# Nanobody variants against an MmcQ/YjbR family protein

The target is an MmcQ/YjbR family DNA-binding protein from Bacteroidota.

Target sequence: MDVFYSPYLNFLRQTVEHLPAVTEKLCFETPAFYVNDKLFARIREDGETLVINTEERDKWIEEDPDTFYITDHYLKSKYMLISLSSVKQVTLKELLTRAWKNRAPKKLLKLFEENNE

Starting nanobody, numbered sequentially along the chain: DVQLVESGGGLVQAGGSLRLSCAASGFTVSSYGMYWGRQAPGKGREWVSGIYLFGDMTAYAKSVKGRFTISRDNAKNTLYLQMNNLKPEDTALYYCARPGTGLNRNFYWGQGTQVTVSS

A model of the two together, with the target as the first chain:
């Protein structure tokens, strides 16, 4: 399946449209989501694996290694892989919001938290 | 062990209908996105339809949209493909599939069930 026709991509777009200042562009020829020119999530070439910024990678992998994992390529980074075919929708929404928060500029983050706390 | 067993194929005249079944074991069908694919003789594998966790979304290849319906019965742990208004070009081995997850990137798929549509 071509990643540009992945049904997960439509869900990702709908989910991030409520986050301020998100832009979508290609990273390694696949759709990727940025805030302040910093990558927070991208879908891989298979259309079923999400690369996402996280500060709690070890926790997620311990909880569900069938869904959350890394390969050696990501070992020294703040990114994690998600199997989109097995992740719960509410968990993915939470992770996308947290990934956006990790990369958002402080002024934008403060405004977002005032409107959603 | 993950296993997928397809059934319900057969010989049918053009314009007819068939319902394919995919009995799953070793996992719960409601916890994963699942697909139907097909392979005609001498051709590569073709994605036919998918059913996904998010919002119970379904998707179809252009060639089958409006004629085929994917569904699942969680109580029976079974995936279905209802095929209506069948055409000779639908002749193929049909298989269900579940994507690999985590470090296992290989698809799980069954042996398939043959559908032959005569003119």

Every structure and binding outcome here is computed, and none comes from a measurement.

## CDR2 and the polar contacts of CDR3

What happens on changing the binder's leucine 53 to aspartate and phenylalanine 54 to serine?

Result: The pair is predicted to impair binding. In the starting CDR2, Leu53 rests on target Ser86, and Phe54 sits among target Tyr8, Phe11, Val87, Gln89 and Leu92. The variant cannot be placed reliably, so lost hydrophobic packing is only a plausible cause. The starting design remains the current lead.

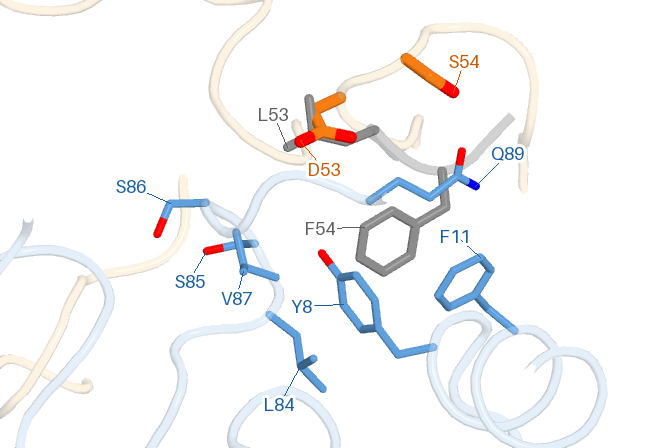
Leucine 53 to aspartate and phenylalanine 54 to serine, overlaid on the earlier pose, with old side chains gray, new ones orange and target residues, including Tyr8 and Phe11, blue. Dashes in these pictures mark polar contacts in a single prediction; the text follows the consensus of the predictions, so the two can differ.

What about leucine 53 to asparagine with phenylalanine 107 to tyrosine?

Result: This design is predicted to improve binding and becomes the current lead. Where leucine only touched target Ser86, Asn53 hydrogen-bonds to target Tyr8 and the backbone of Leu84, Ser85 and Val87. In CDR3, Phe107 had no steady contact, whereas Tyr107 hydrogen-bonds to target Glu48. Either replacement, or both, could be responsible.

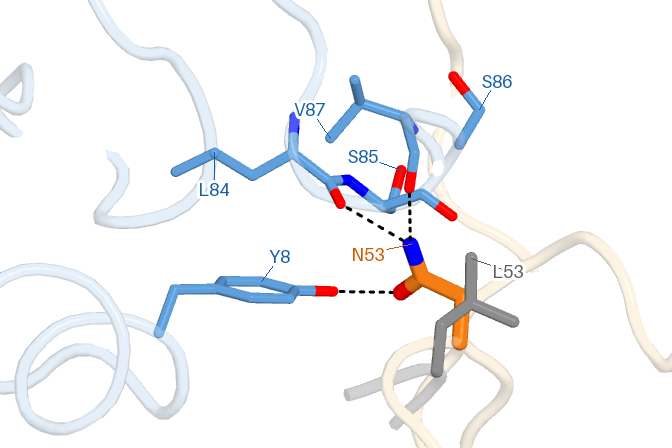
Leucine 53 to asparagine, beside target Tyr8 and Leu84 through Val87.

How does arginine 105 to phenylalanine fare in CDR3?

Result: It is predicted to diminish binding sharply. Arg105 forms a salt bridge with target Asp46 and hydrogen bonds with Thr49 and Tyr69. No dependable pose emerges, but a phenyl ring can supply neither kind of bond.

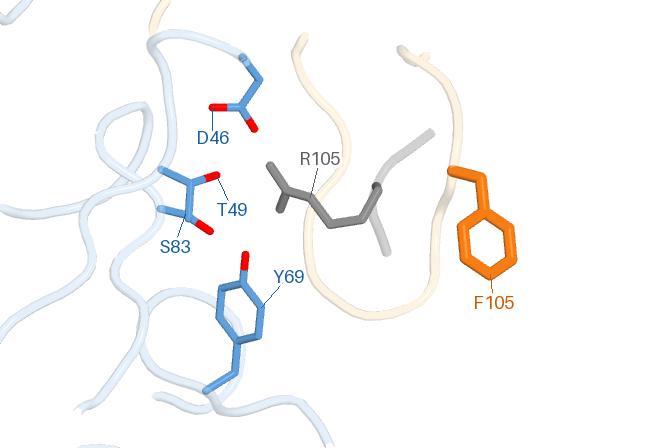
Arginine 105 to phenylalanine, overlaid on the earlier pose near target Asp46, Thr49 and Tyr69.

What follows from asparagine 53 to phenylalanine plus glycine 102 to isoleucine?

Result: Together they are predicted to impair binding severely. The current lead uses Asn53's amide, while Gly102's backbone hydrogen-bonds to target Asp66 and Ser83. With the new arrangement uncertain, lost bonds and crowding are both possible.

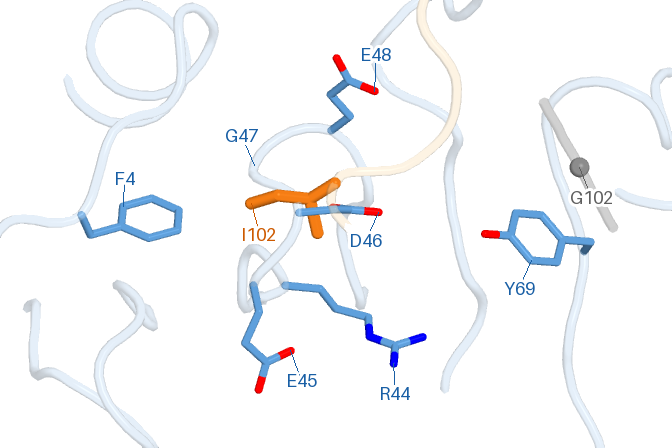
Glycine 102 to isoleucine, overlaid on the earlier pose with target Arg44 through Glu48 and Tyr69.

What does asparagine 53 to glutamine do?

Result: The replacement is predicted to diminish binding greatly. Glutamine keeps the amide but adds a methylene, which may overshoot asparagine's partners, target Tyr8 and the nearby backbone. Its own contacts cannot be assigned.

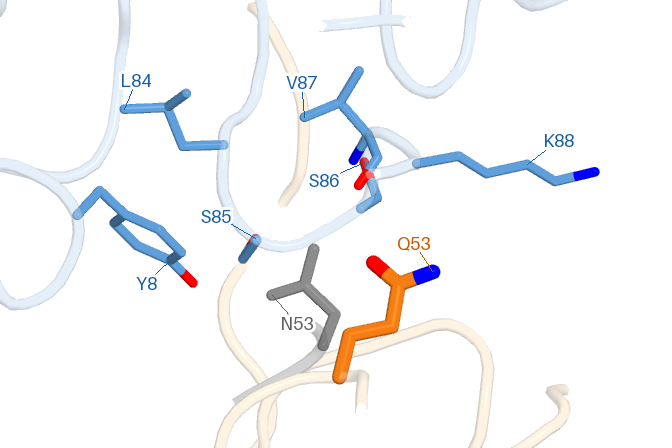
Asparagine 53 to glutamine, overlaid on the earlier pose near target Tyr8 and Leu84 through Lys88.

## CDR1 and the hydrophobic patch

How do glycine 33 to arginine and phenylalanine 54 to leucine act together?

Result: They are predicted to impair binding heavily. Gly33, in CDR1, shares a backbone hydrogen bond with target Ser85, and a long side chain might obstruct that close approach. Phe54's packing may also be disturbed, and there is no trustworthy pose to separate the effects.

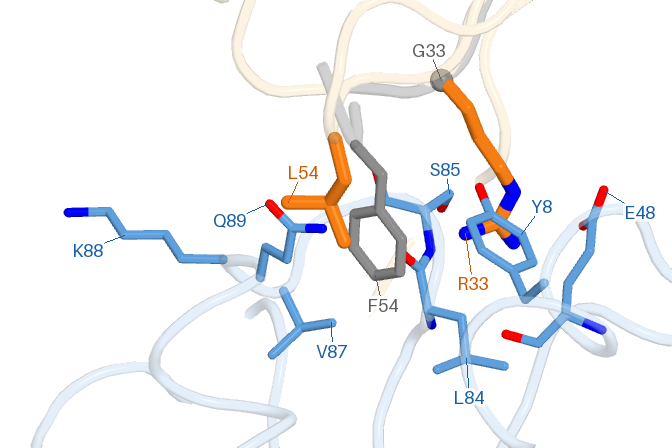
Glycine 33 to arginine and phenylalanine 54 to leucine, overlaid on the earlier pose near target Tyr8, Glu48 and Ser85.

And glycine 33 to glutamine with phenylalanine 54 to tryptophan?

Result: This combination is predicted to diminish binding. It adds bulk both at the backbone contact with target Ser85 and at the patch around target Phe11. Either site could be crowded, though the variant's placement is unresolved.

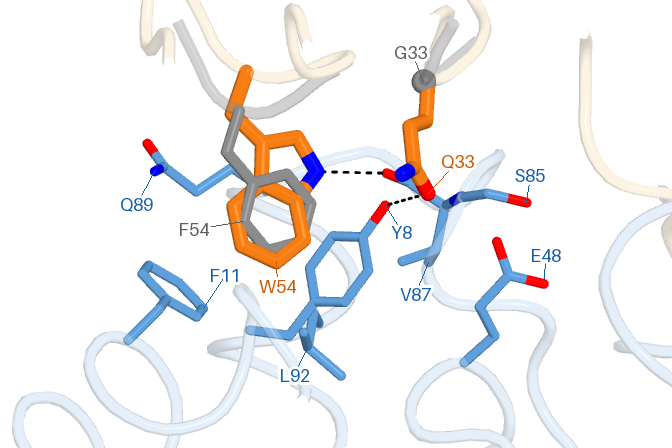
Glycine 33 to glutamine and phenylalanine 54 to tryptophan, near target Tyr8, Phe11 and Ser85.

What is the effect of serine 31 to asparagine?

Result: Predicted binding is essentially unchanged, so serine stays. Both residues merely graze target Ser85 and Ser86, and asparagine also brushes Lys88. This CDR1 position appears peripheral.

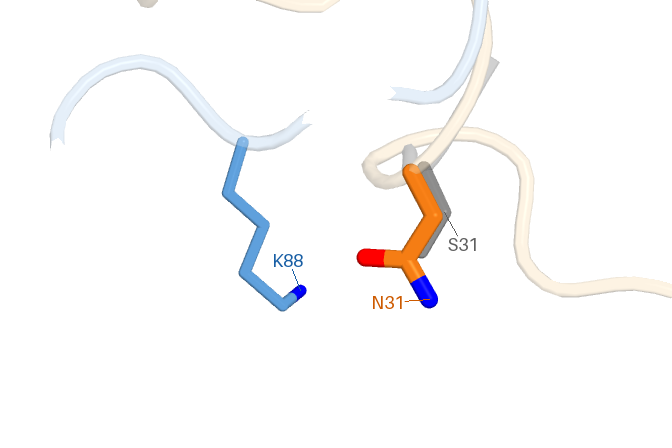
Serine 31 to asparagine, beside target Lys88.

How does phenylalanine 54 to isoleucine fare?

Result: It is predicted to boost binding and joins the current lead. Ile54 keeps target Tyr8, Phe11 and Val87 while giving up packing against Gln89 and Leu92. Binder Gly55 gains a backbone hydrogen bond to target Gln89, suggesting that the compact, branched side chain lets the loop settle differently.

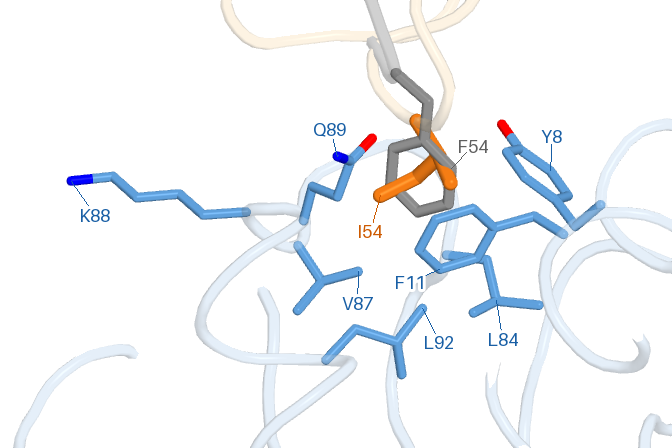
Phenylalanine 54 to isoleucine, among target Tyr8, Phe11, Val87 and Gln89.

## The CDR3 backbone and CDR2 side chains

What comes of proline 99 to glutamine?

Result: The replacement is predicted to impair binding markedly. Pro99 lies against target Glu48 and Ser85, and its rigid ring may also help shape CDR3. The glutamine design yields no reliable pose to test that idea.

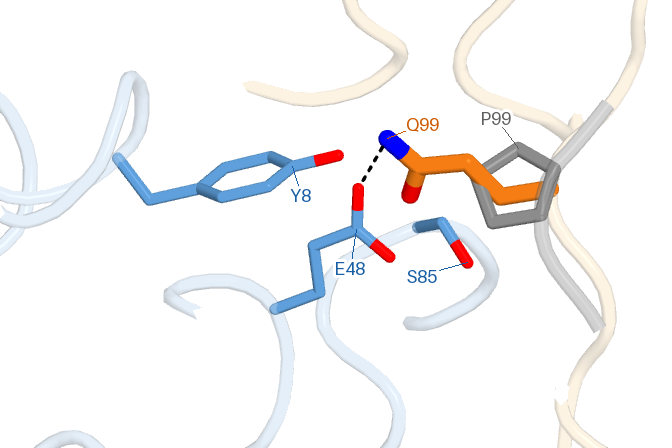
Proline 99 to glutamine, near target Tyr8, Glu48 and Ser85.

What about tyrosine 52 to isoleucine?

Result: Isoleucine is predicted to improve binding and is carried forward. Like tyrosine, it meets target Pro7 and Tyr8. The new packing is elsewhere: binder Tyr35 against target Glu48, binder Met57 against target Phe11, and binder Ala59 against target Pro7. A smaller nonpolar residue may allow a snugger fit.

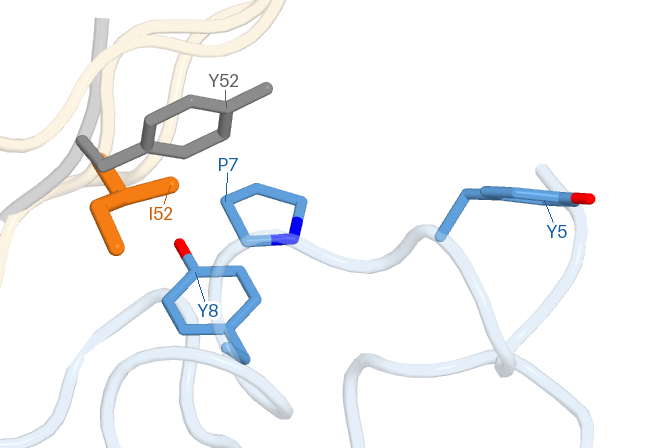
Tyrosine 52 to isoleucine, beside target Tyr5, Pro7 and Tyr8.

What does glycine 102 to aspartate do?

Result: It is predicted to diminish binding steeply. Gly102 bonds through its backbone to target Ser83 and the backbone of Asp66. Aspartate's position is uncertain, but any side chain might crowd this spot, and a negative one might also repel target Asp66.

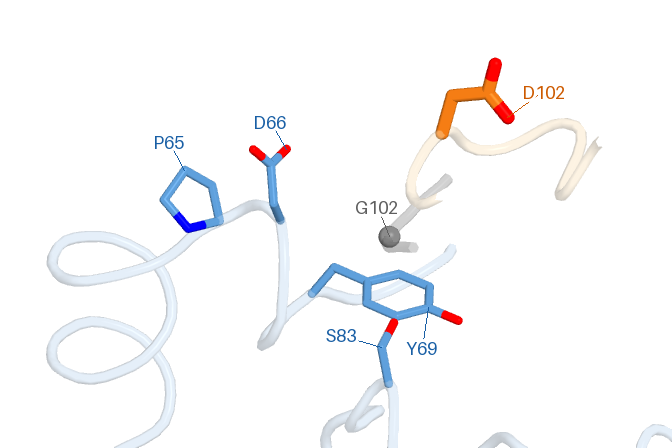
Glycine 102 to aspartate, overlaid on the earlier pose near target Asp66 and Ser83.

How do asparagine 53 to tryptophan and threonine 101 to tyrosine fare?

Result: The pair is predicted to impair binding severely. Asn53 bonds to target Tyr8 and the backbone of Leu84 and Val87, while Thr101 bonds to the backbone of target Asp66 and touches Ser83. Large rings may fit poorly at these polar sites, but no convincing complex is obtained.

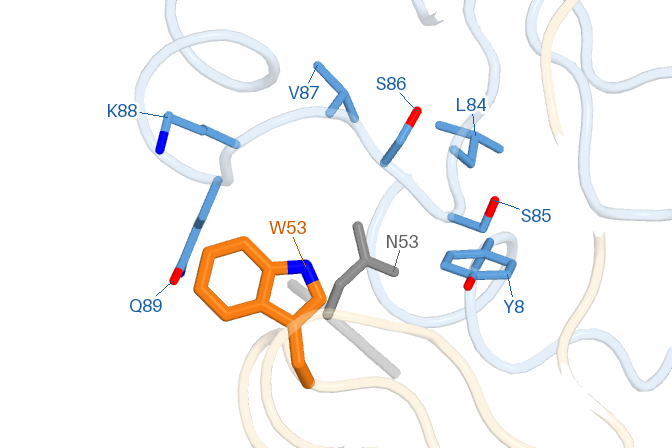
Asparagine 53 to tryptophan, near target Tyr8 and Leu84 through Gln89.

What happens with asparagine 53 to leucine, the starting residue?

Result: Going back is predicted to diminish binding greatly. Leucine rests on target Ser86 and forfeits asparagine's hydrogen bonds, while binder Met57 loses target Phe11. Gains elsewhere, including a bond from binder Tyr32 to target Asp66, evidently do not compensate. This design isolates the value of Asn53.

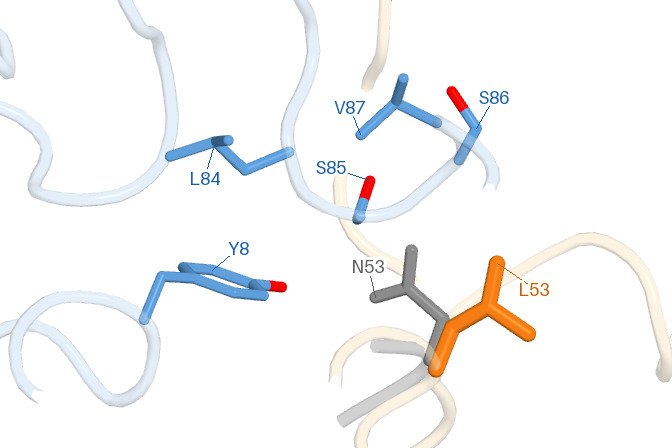
Asparagine 53 to leucine, beside target Tyr8 and Leu84 through Val87.

And methionine 57 to serine?

Result: Serine is predicted to impair binding substantially. Met57 reaches target Asn10 and Phe11, whereas short, polar Ser57 makes no lasting contact. Binder Tyr35 and Ala59 also lose packing. These losses apparently outweigh new hydrogen bonds from binder Tyr32 and Thr101 to target Asp66.

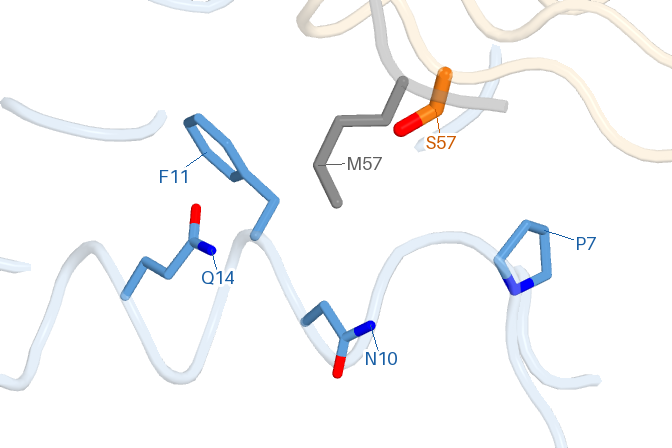
Methionine 57 to serine, near target Pro7, Asn10, Phe11 and Gln14.

## CDR3 side chains

What is the effect of leucine 103 to isoleucine?

Result: Predicted binding holds about level, and the current lead keeps leucine. Both isomers lean on target Tyr69. Isoleucine adds target Thr71, and binder Arg105 gains a salt bridge with target Glu48. The contacts do not explain why this brings no benefit.

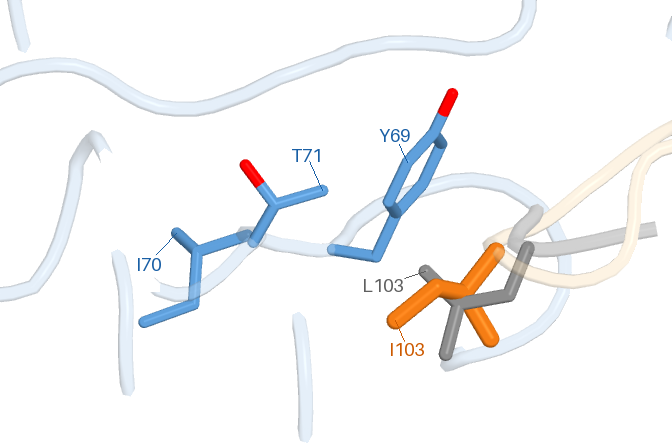
Leucine 103 to isoleucine, beside target Tyr69, Ile70 and Thr71.

How does tyrosine 107 to phenylalanine fare?

Result: Removing the hydroxyl is predicted to diminish binding sharply. Tyr107 both hydrogen-bonds to and lies against target Glu48, while Phe107 holds no stable contact. The hydroxyl probably anchors the ring there.

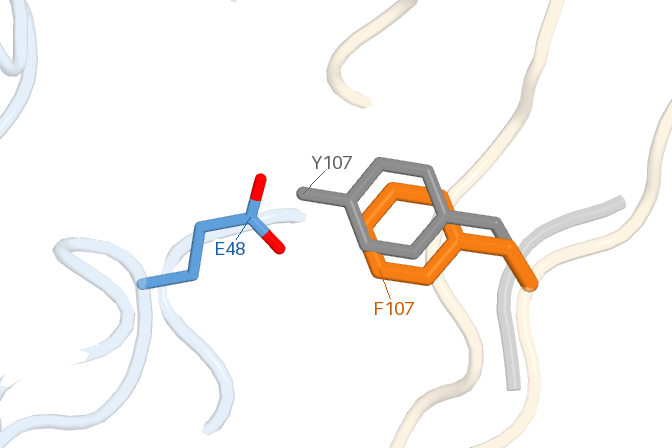
Tyrosine 107 to phenylalanine, beside target Glu48.

What comes of arginine 105 to leucine?

Result: This design is predicted to impair binding heavily. The salt bridge to target Asp46 and the bonds to Thr49 and Tyr69 disappear, and leucine finds no steady partner. Binder Ala59 also loses target Pro7. As with phenylalanine, a nonpolar residue seems unsuited to this polar site.

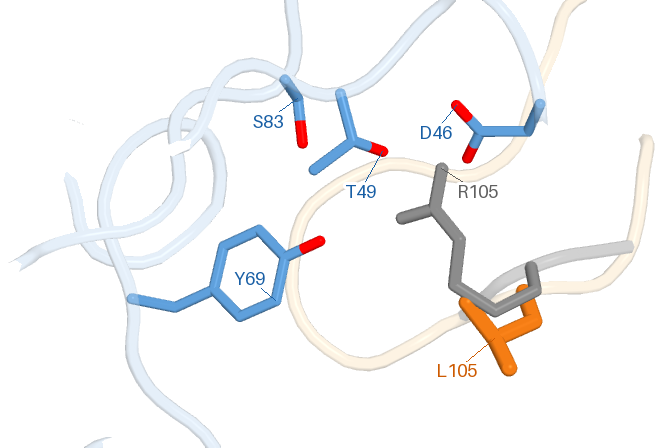
Arginine 105 to leucine, near target Asp46, Thr49 and Tyr69.

## The whole interface

The best design carries tyrosine 52 to isoleucine, leucine 53 to asparagine, phenylalanine 54 to isoleucine and phenylalanine 107 to tyrosine. Together they are predicted to improve binding greatly over the start, with moderate confidence in the modelled interface.

Final sequence: DVQLVESGGGLVQAGGSLRLSCAASGFTVSSYGMYWGRQAPGKGREWVSGIINIGDMTAYAKSVKGRFTISRDNAKNTLYLQMNNLKPEDTALYYCARPGTGLNRNYYWGQGTQVTVSS

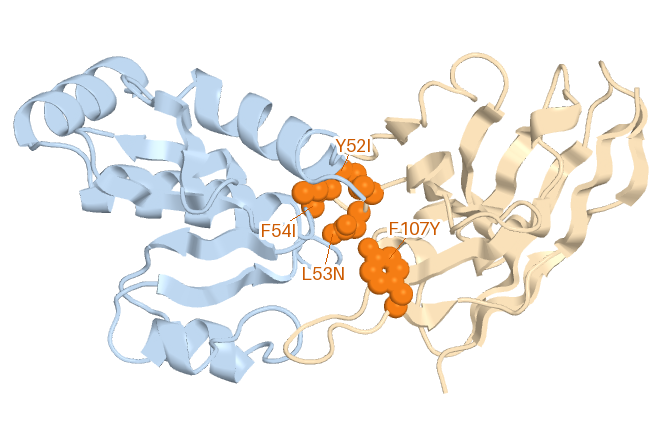
The final complex, with the target pale blue, the binder pale orange and side chains that differ from the start as orange spheres.

Against the target's Pro7, Tyr8 and Phe11, the predictions favor nonpolar binder side chains: isoleucine over the starting aromatics at 52 and 54, and methionine's reach at 57. At binder position 53 they favor asparagine, whose short amide suits target Tyr8 and the backbone of Leu84 and Val87. In CDR3 they favor Arg105 opposite target Asp46 and Tyr107 opposite target Glu48.

They also favor keeping the binder's Pro99 and Gly102. The case for binder Gly33 and Thr101 is less certain, since each changes only alongside another residue, while positions 31 and 103 tolerate the conservative replacements tried. The predictions argue against lengthening or removing the amide at 53, shrinking 57 to serine, adding a side chain at 102, or stripping the polar groups from 105 and 107.